The target is a globin domain-containing protein from Roseobacteraceae.

Target sequence: MKMTIERQDDIARIRRSWARVAAGGDVVARLFYIRLFEISPQTRAMFGTGMSDQARKLMQTLNWIVDHVDQPAALAPEARALAVRHVSYGVRPDQYPAVGQALIDTLSASLGDDFNEKDAAAWGRVYGTLSALMIAAAYPDEAQ

Starting binder, the first reference: GEEERDRRLQALAQSFSEAAWDKYKGDGDGPDKFLDAFQEFALEQLAEARKLPDPKRAEDRVFRNLTRFLLRFVAENVA

This is the structural model for those sequences.
């Protein structure tokens, strides 16, 4: 990914908003899953009963992604590996938009007025780039 | 329809009740006041959401308001 002034602004917004939300810990992950299952009820079957462990792992993964959002060379291989692992869980390319929307909705609800449209757009652009890379890695014949 | 809309709102509030319970179920009787207050607030939000004509706006309102209620309690008891 090419670093531009607009990209630097996006990264700053992502880090600031995430730092504030991450203070909520595993509860924030639970809110994400609540919203995801509301948007895409079919995703619920992909999760077992160990939601506390999954919430902790999700927060760890998101923390790592945000820490490396300005380092695409480090981020891309891990994102590809994550995407490939989720194929065996039944994740399909058309579910990636629901995941992005659930994440942005959770940030917006958690931060209220401290999360504006520019913040949402920054998350949308970064998630859009990441999800495209993940889909291409997990479904190379379908990414076209 | 109206039955599906109401069922989705109830399921959303139930998901929040489960999240609150999972967070505090192992703390003995300490958070009972919070869980009672949360359930009362959730019922109020369901009643208000049912007045909204757009099902998506109704669901968004419930999600936003219950999220803020839950996170405010977490912030007050984690800091």
């Amino acid at each position: 990914m090419k670093m531009t002034i607009e990209r630097q602004d996006d990264i700053a917004r992502i880090r600031r908003s995430w730092a504030r939300v991450a203070a909520g810990g595993d509860v924030v992950a639970r809110l994400f899953y609540i919203r995801l299952f509301e948007i895409s009820p079919q995703t619920r079957a992909m999760f077992g009963t160990g939601m506390s462990d999954q919430a902790r792992k999700l927060m760890q993964t998101l923390n790592w992604i945000v820490d490396h959002v300005d380092q695409p060379a480090a981020l891309a291989p891990e994102a590809r590996a994550l995407a490939v692992r989720h194929v065996s869980y039944g994740v399909r390319p058309d579910q990636y938009p629901a995941v992005g929307q659930a994440l942005i909705d959770t940030l917006s609800a958690s931060l209220g007025d401290d999360f504006n449209e520019k913040d949402a757009a920054a998350w949308g652009r970064v998630y859009g780039t990441l999800s495209a890379l993940m889909i291409a890695a997990a479904y190379p014949d379908e990414a076209q | 329809g109206e039955e599906e809309r109401d069922r989705r709102l109830q399921a959303l509030a139930q998901s929040f009740s489960e999240a609150a319970w999972d967070k505090y179920k192992g703390d003995g009787d300490g958070p009972d006041k919070f869980l009672d207050a949360f359930q009362e607030f959730a019922l109020e939000q369901l009643a208000e959401a049912r007045k909204l004509p757009d099902p998506k706006r109704a669901e968004d309102r419930v999600f936003r308001n219950l999220t803020r209620f839950l996170l405010r309690f977490v912030a007050e008891n984690v800091a």

All structures and binding outcomes here are computed predictions, not measurements.

## Positions 59 and 63

Q: What do Glu59Arg and Phe63Glu do to the binder?

A: They make it much less likely to bind, by the model, and no reliable pose emerges. In the reference, Glu59 lies against the target's like-charged Glu38, while Phe63 nestles among target Leu31, Ile34, Arg35, Asp105, Thr106 and Ala109. A carboxylate probably suits that partly greasy pocket poorly, though the changes are tested together.

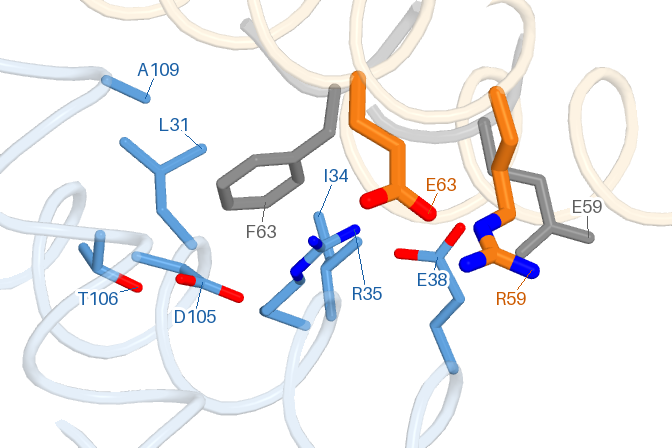
Phe63Glu and Glu59Arg laid onto the reference pose near target Leu31, Ile34, Arg35 and Glu38, with old side chains gray, new ones orange and target residues blue. In every panel, a dashed line is a polar contact in that particular model; only those that persist from model to model count as bonds in the text.

## Positions 63 and 67

Q: How do Phe63Tyr and Thr67Val fare?

A: Computed binding goes down. Tyr63 hydrogen-bonds to target Thr106 and the Leu31 backbone, but loses phenylalanine's packing against Leu31 and Asp105. Val67 adds target Leu31 and Ser110 to threonine's contact with Ala109. Either change could be responsible.

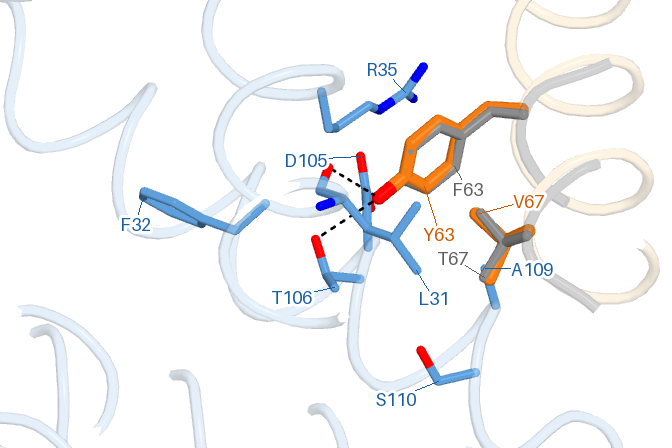
Phe63Tyr and Thr67Val beside target Leu31, Arg35, Thr106, Ala109 and Ser110.

## Positions 18 and 59

Q: What about Glu18Tyr with Glu59Lys?

A: The pair is expected to hurt. Lys59 turns the repulsion with target Glu38 into a salt bridge, which looks favorable. However, Tyr18 loses glutamate's faint contact with target Arg30, and the binder's Arg8 releases the Glu38 backbone. These losses may outweigh the bridge.

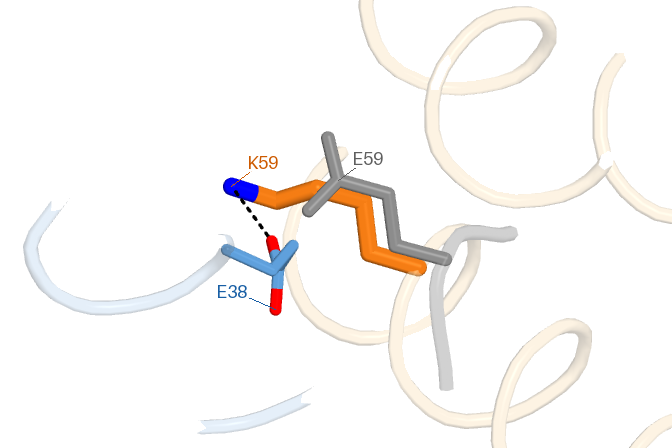
Glu59Lys beside target Glu38.

## Positions 19 and 71

Q: What follows from Ala19Asn and Leu71Tyr?

A: The modelled interaction gets weaker. Ala19 only grazed target Arg30 and Ile34, whereas Asn19 makes a backbone hydrogen bond with the former and packs against the latter. Tyr71 trades target Leu31 for Val21 and Val27, bonding to the Val21 backbone. The binder's Glu59 stops packing against target Glu38, but the contacts offer no clear explanation.

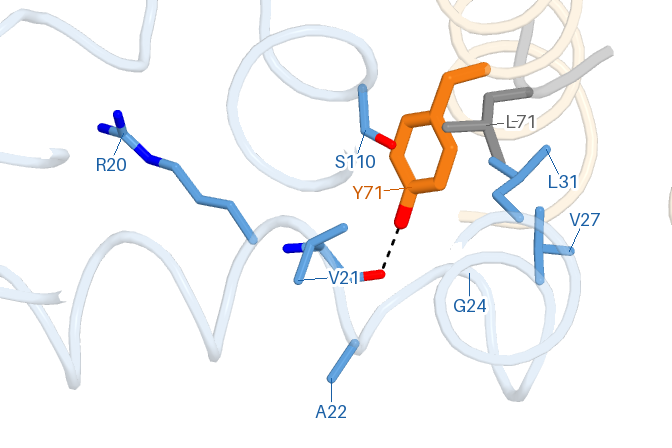
Leu71Tyr near target Val21, Val27, Leu31 and Ser110.

## Position 67

Q: What does Thr67Val do alone?

A: It is predicted to diminish binding, so it may account for the earlier decline alongside Phe63Tyr. Valine again touches target Leu31, Ala109 and Ser110, but the binder's Leu70 leaves target Val27. Replacing a hydroxyl with a methyl may subtly alter how the third helix sits.

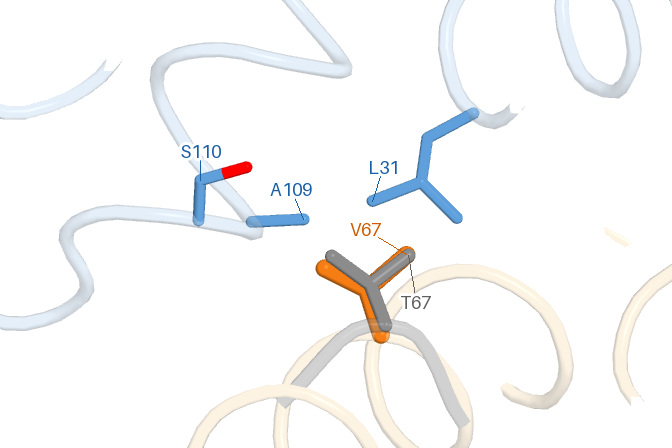
Thr67Val beside target Leu31, Ala109 and Ser110.

## Positions 63 and 64

Q: How does the binder respond to Phe63Leu and Arg64Glu?

A: Computed binding drops sharply, leaving no dependable pose. Leucine may underfill the pocket that held Phe63. Glutamate is shorter than Arg64, which hydrogen-bonded to target Ser108 and rested on Ala109, and it reverses the charge. Their effects cannot be separated.

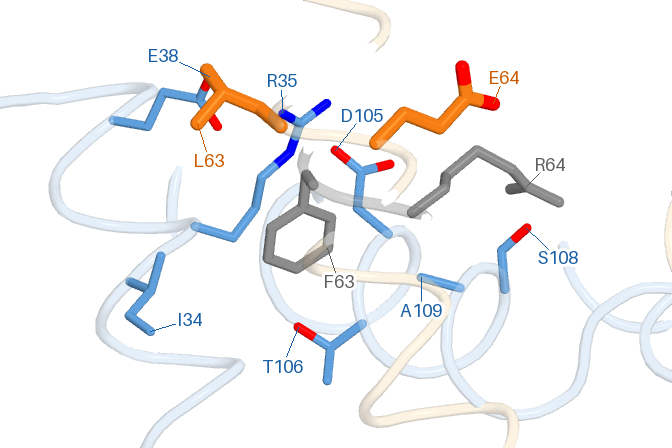
Phe63Leu and Arg64Glu laid onto the reference pose near target Ile34, Arg35, Ser108 and Ala109.

## Position 64

Q: What is the effect of Arg64Lys?

A: Predicted binding stays about level, and the reference is unchanged. Lysine keeps the positive charge and the contact with target Ala109 but loses the hydrogen bond to Ser108, suggesting that this bond matters little.

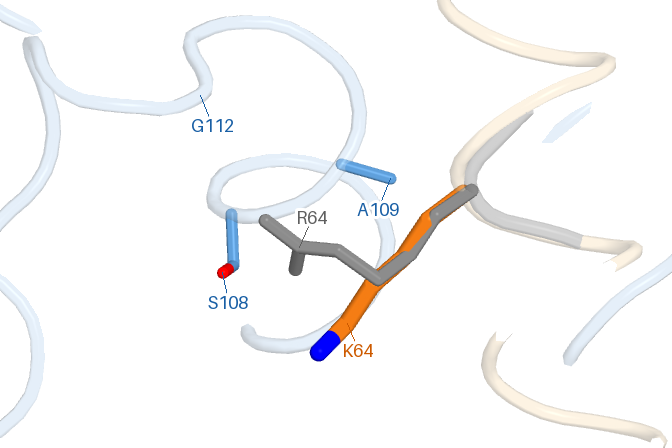
Arg64Lys beside target Ser108 and Ala109.

## Position 71

Q: What does Leu71Tyr do alone?

A: It is predicted to boost binding, and this variant becomes the reference. Leucine touched target Leu31 and Ser110. The larger tyrosine spreads across target Val21, Gly24, Val28, Ser110 and Leu111 and hydrogen-bonds to the Arg20 backbone, plausibly explaining the gain. This points to Ala19Asn as the liability in the earlier pairing.

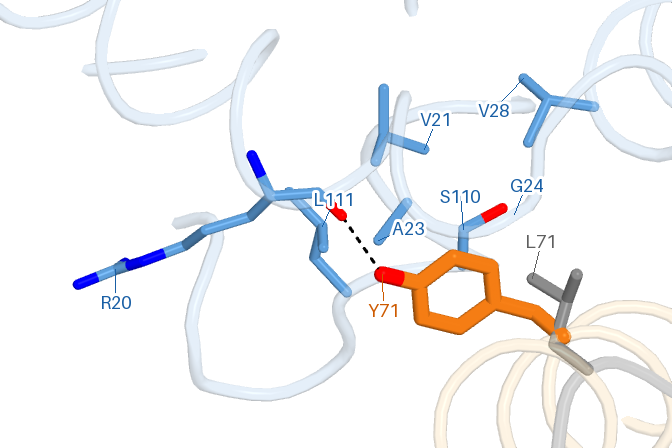
Leu71Tyr among target Arg20, Val21, Gly24, Val28, Ser110 and Leu111.

## Position 68

Q: With Tyr71 in place, what does Arg68Trp do?

A: The modelled interaction gets far weaker. Arg68 hydrogen-bonded to the backbone of target Ser110, while tryptophan merely brushes Ala109 and Ser110. The binder's Tyr71 also loses target Gly24 and Val28, so arginine's long polar reach may steady this end of the interface.

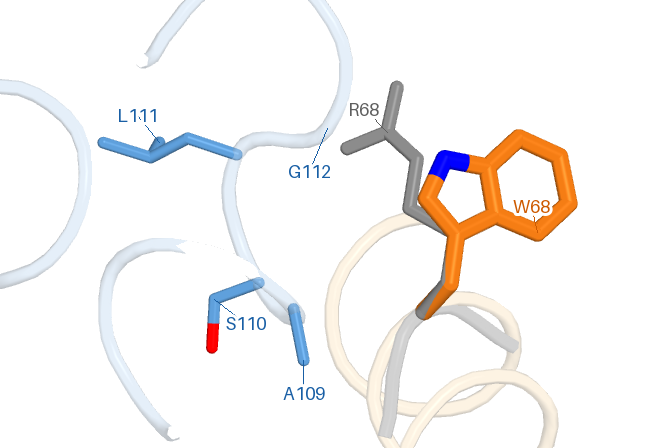
Arg68Trp near target Ala109, Ser110, Leu111 and Gly112.

## Position 67 with Tyr71

Q: How does Thr67Val fare in this reference?

A: It is expected to hurt badly, and the model finds no convincing pose. Here threonine already touches target Leu31, Ala109 and Ser110, the residues valine reached before. Valine's repeated decline suggests that the hydroxyl matters, although no hydrogen bond to the target explains why.

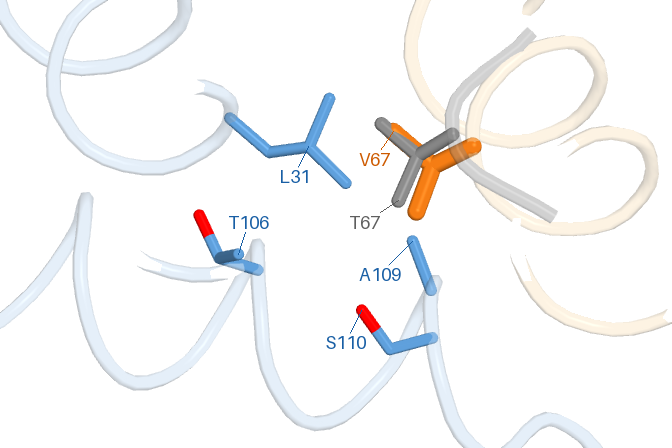
Thr67Val near target Leu31, Thr106, Ala109 and Ser110.

## Position 17

Q: What happens with Ser17Ala?

A: Computed binding hardly moves, and the change is not kept. Neither side chain has a lasting target contact. Elsewhere, the binder's Lys23 and Ala75 pick up target Val27 and Ala23 respectively, without evident benefit.

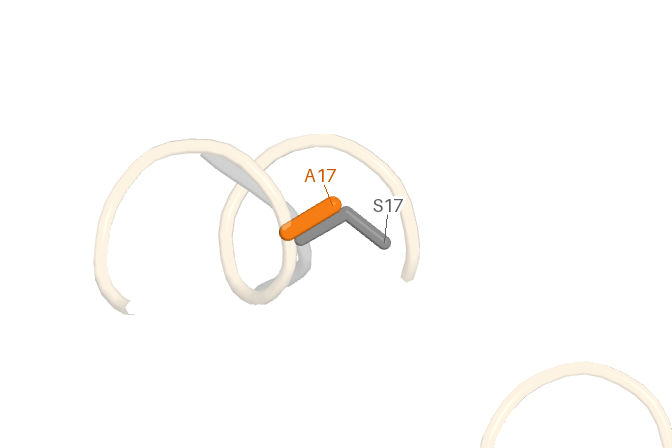
Ser17Ala, with no target residue near enough to draw.

## Positions 8 and 18

Q: What comes of Arg8Lys and Glu18Gln?

A: The variant is less likely to bind, by the model. Shorter Lys8 loses arginine's hydrogen bond to the target's Glu38 backbone, and neutral Gln18 no longer grazes target Arg30. The binder's Tyr71 also slips off target Gly24 and Leu111. Both changes may loosen the first helix's hold.

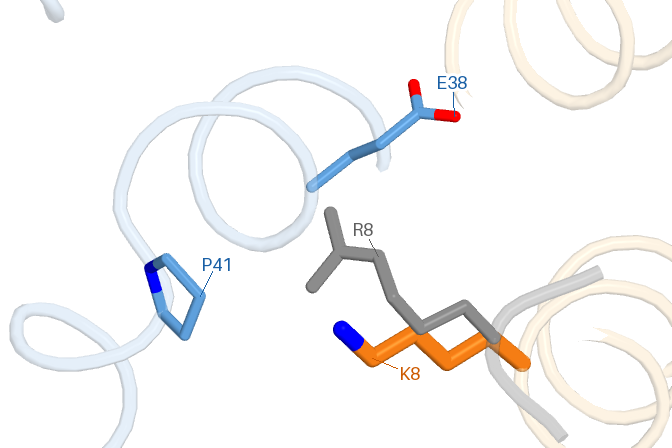
Arg8Lys near target Glu38 and Pro41.

## Positions 39 and 68

Q: How do Gln39Met and Arg68Gln perform?

A: They are predicted to diminish binding greatly. Position 39, on the second helix, has no stable target contact before or after. Gln68 loses the bond to the target's Ser110 backbone and only skims Ala109 and Gly112. Given the tryptophan result, losing Arg68 is the likelier cause.

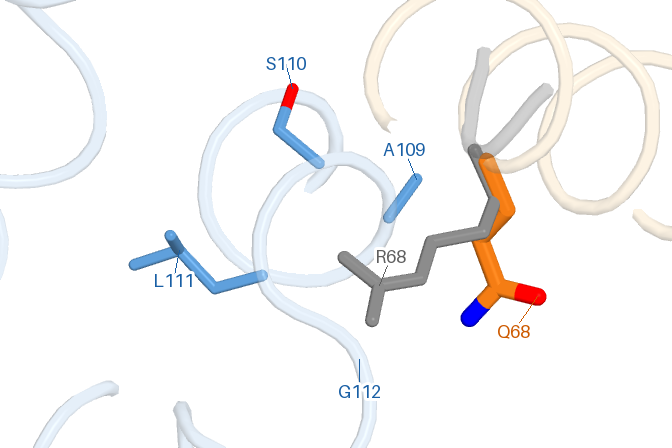
Arg68Gln near target Ala109, Ser110 and Gly112.

## Positions 15 and 31

Q: What about Ser15Glu with Pro31Val?

A: Computed binding falls. Glu15 keeps serine's contact with target Ile34 and adds a salt bridge to Arg44, while the binder's Tyr71 loses target Val28. Binder position 31 stays clear of the target, but removing proline could alter the second helix. The cause remains uncertain.

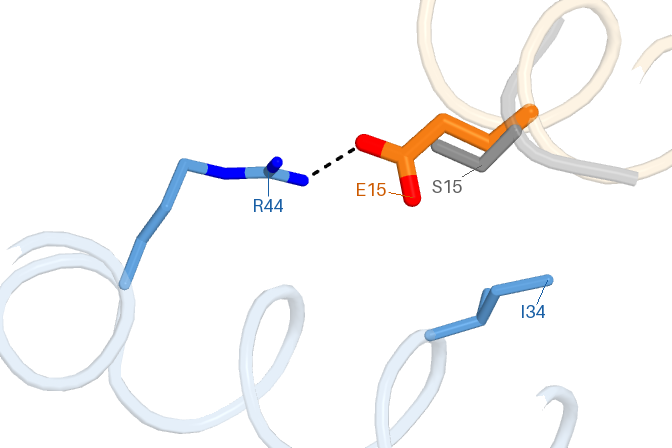
Ser15Glu beside target Ile34 and Arg44.

## Positions 59 and 71

Q: What do Glu59Arg and Tyr71Leu do together?

A: The modelled interaction gets far stronger, making this the new reference. Arg59 replaces repulsion with a salt bridge to target Glu38, despite lying near the like-charged Arg35. Leu71 gives up tyrosine's wider reach and settles on target Val27, Leu31 and Ser110.

The pose also shifts. On the binder's first helix, Arg8, Leu12 and Ser15 lose contacts, while on the second, Asp32 and Leu35 engage target Arg30. Because Leu71 restores the starting residue, the large predicted gain over the start belongs to Glu59Arg. That also implicates Phe63Glu in the first variant's collapse. Lys59 bridged to Glu38 too, but came with Glu18Tyr, so charge alone is not shown to suffice.

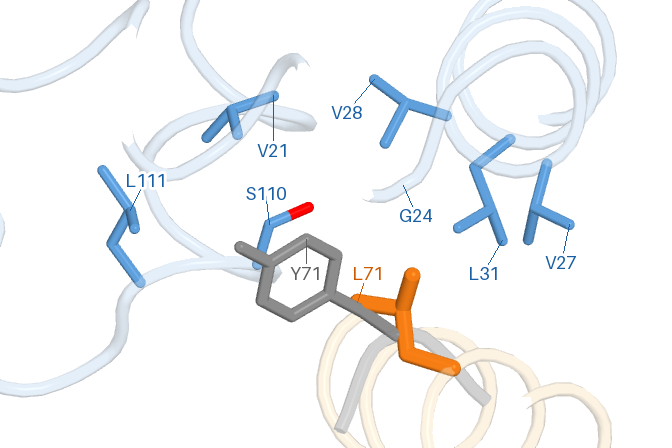
Tyr71Leu among target Val21, Val27, Leu31 and Ser110.

## Position 35

Q: What does the binder's Leu35Met do in this pose?

A: It makes binding much less likely, by the model. Leucine packed against target Val27 and Arg30, but methionine holds no lasting contact. The pose shifts again: the binder's Asp32 and Asp36 release target Arg30, and first-helix contacts return. Leucine's branched shape may help seat the second helix.

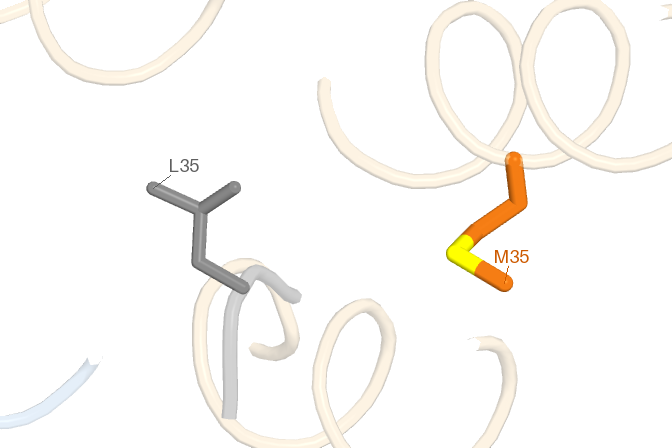
Leu35Met with the old binder laid onto the new pose and no target residue near enough to draw.

## Positions 39 and 43

Q: What results from Gln39Met and Leu43Met?

A: Predicted binding is essentially unchanged, so neither is kept. Met39 retains glutamine's contacts with target Ile34 and Phe37 and adds Arg30 and Met51. Met43, like leucine, covers target Ile34, Phe37 and Glu38. This patch appears to accept either pair of side chains.

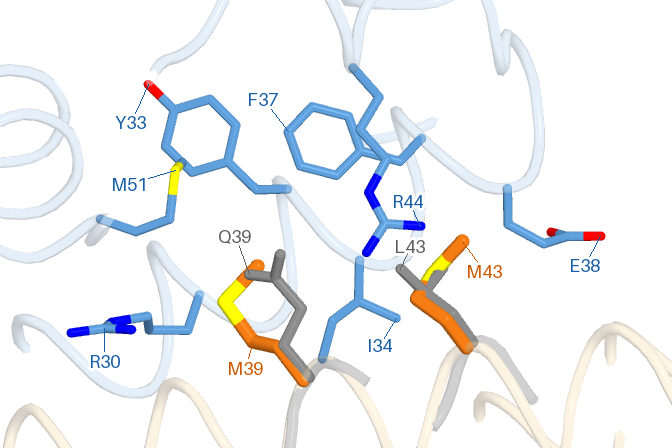
Gln39Met and Leu43Met near target Arg30, Ile34, Phe37, Glu38 and Met51.

## What the target wants

The best design overall, with a confidently predicted interface, is the starting binder carrying only Glu59Arg: GEEERDRRLQALAQSFSEAAWDKYKGDGDGPDKFLDAFQEFALEQLAEARKLPDPKRARDRVFRNLTRFLLRFVAENVA

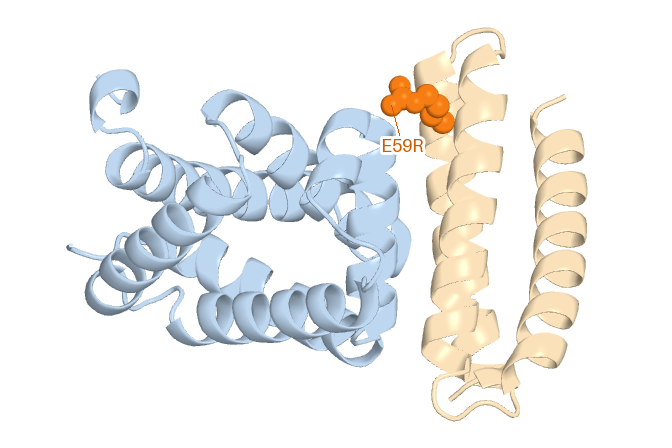
The final complex, with the target pale blue, the binder pale orange and the side chain that differs from the start as orange spheres.

The predictions favor an interface carried by the binder's second and third helices. On the third, they favor Phe63 in the pocket around target Leu31, Ile34 and Ala109, with threonine at 67. Nonpolar Leu70, Leu71 and Val74 cover target Val27. On the second, branched Leu35 rests on target Val27 and Arg30, while positions 39 and 43 need uncharged side chains long enough, it seems, to cover Ile34 and Phe37.

Complementary charges surround this core. Binder Arg50 and Arg59 pair with target Glu38, while binder Asp32, Asp36, Glu40 and Asp60 pair with target Arg56, Arg30, Arg44 and Arg35 respectively. Of these binder positions, only 59 was varied.

The predictions argue against glutamate at 59, valine at 67 and methionine at 35. They also discourage replacing Phe63, though it was only changed in pairs, or Arg68, though it was only tested in the earlier pose. Added contacts alone are a poor guide, since several variants gain them without any rise in computed binding.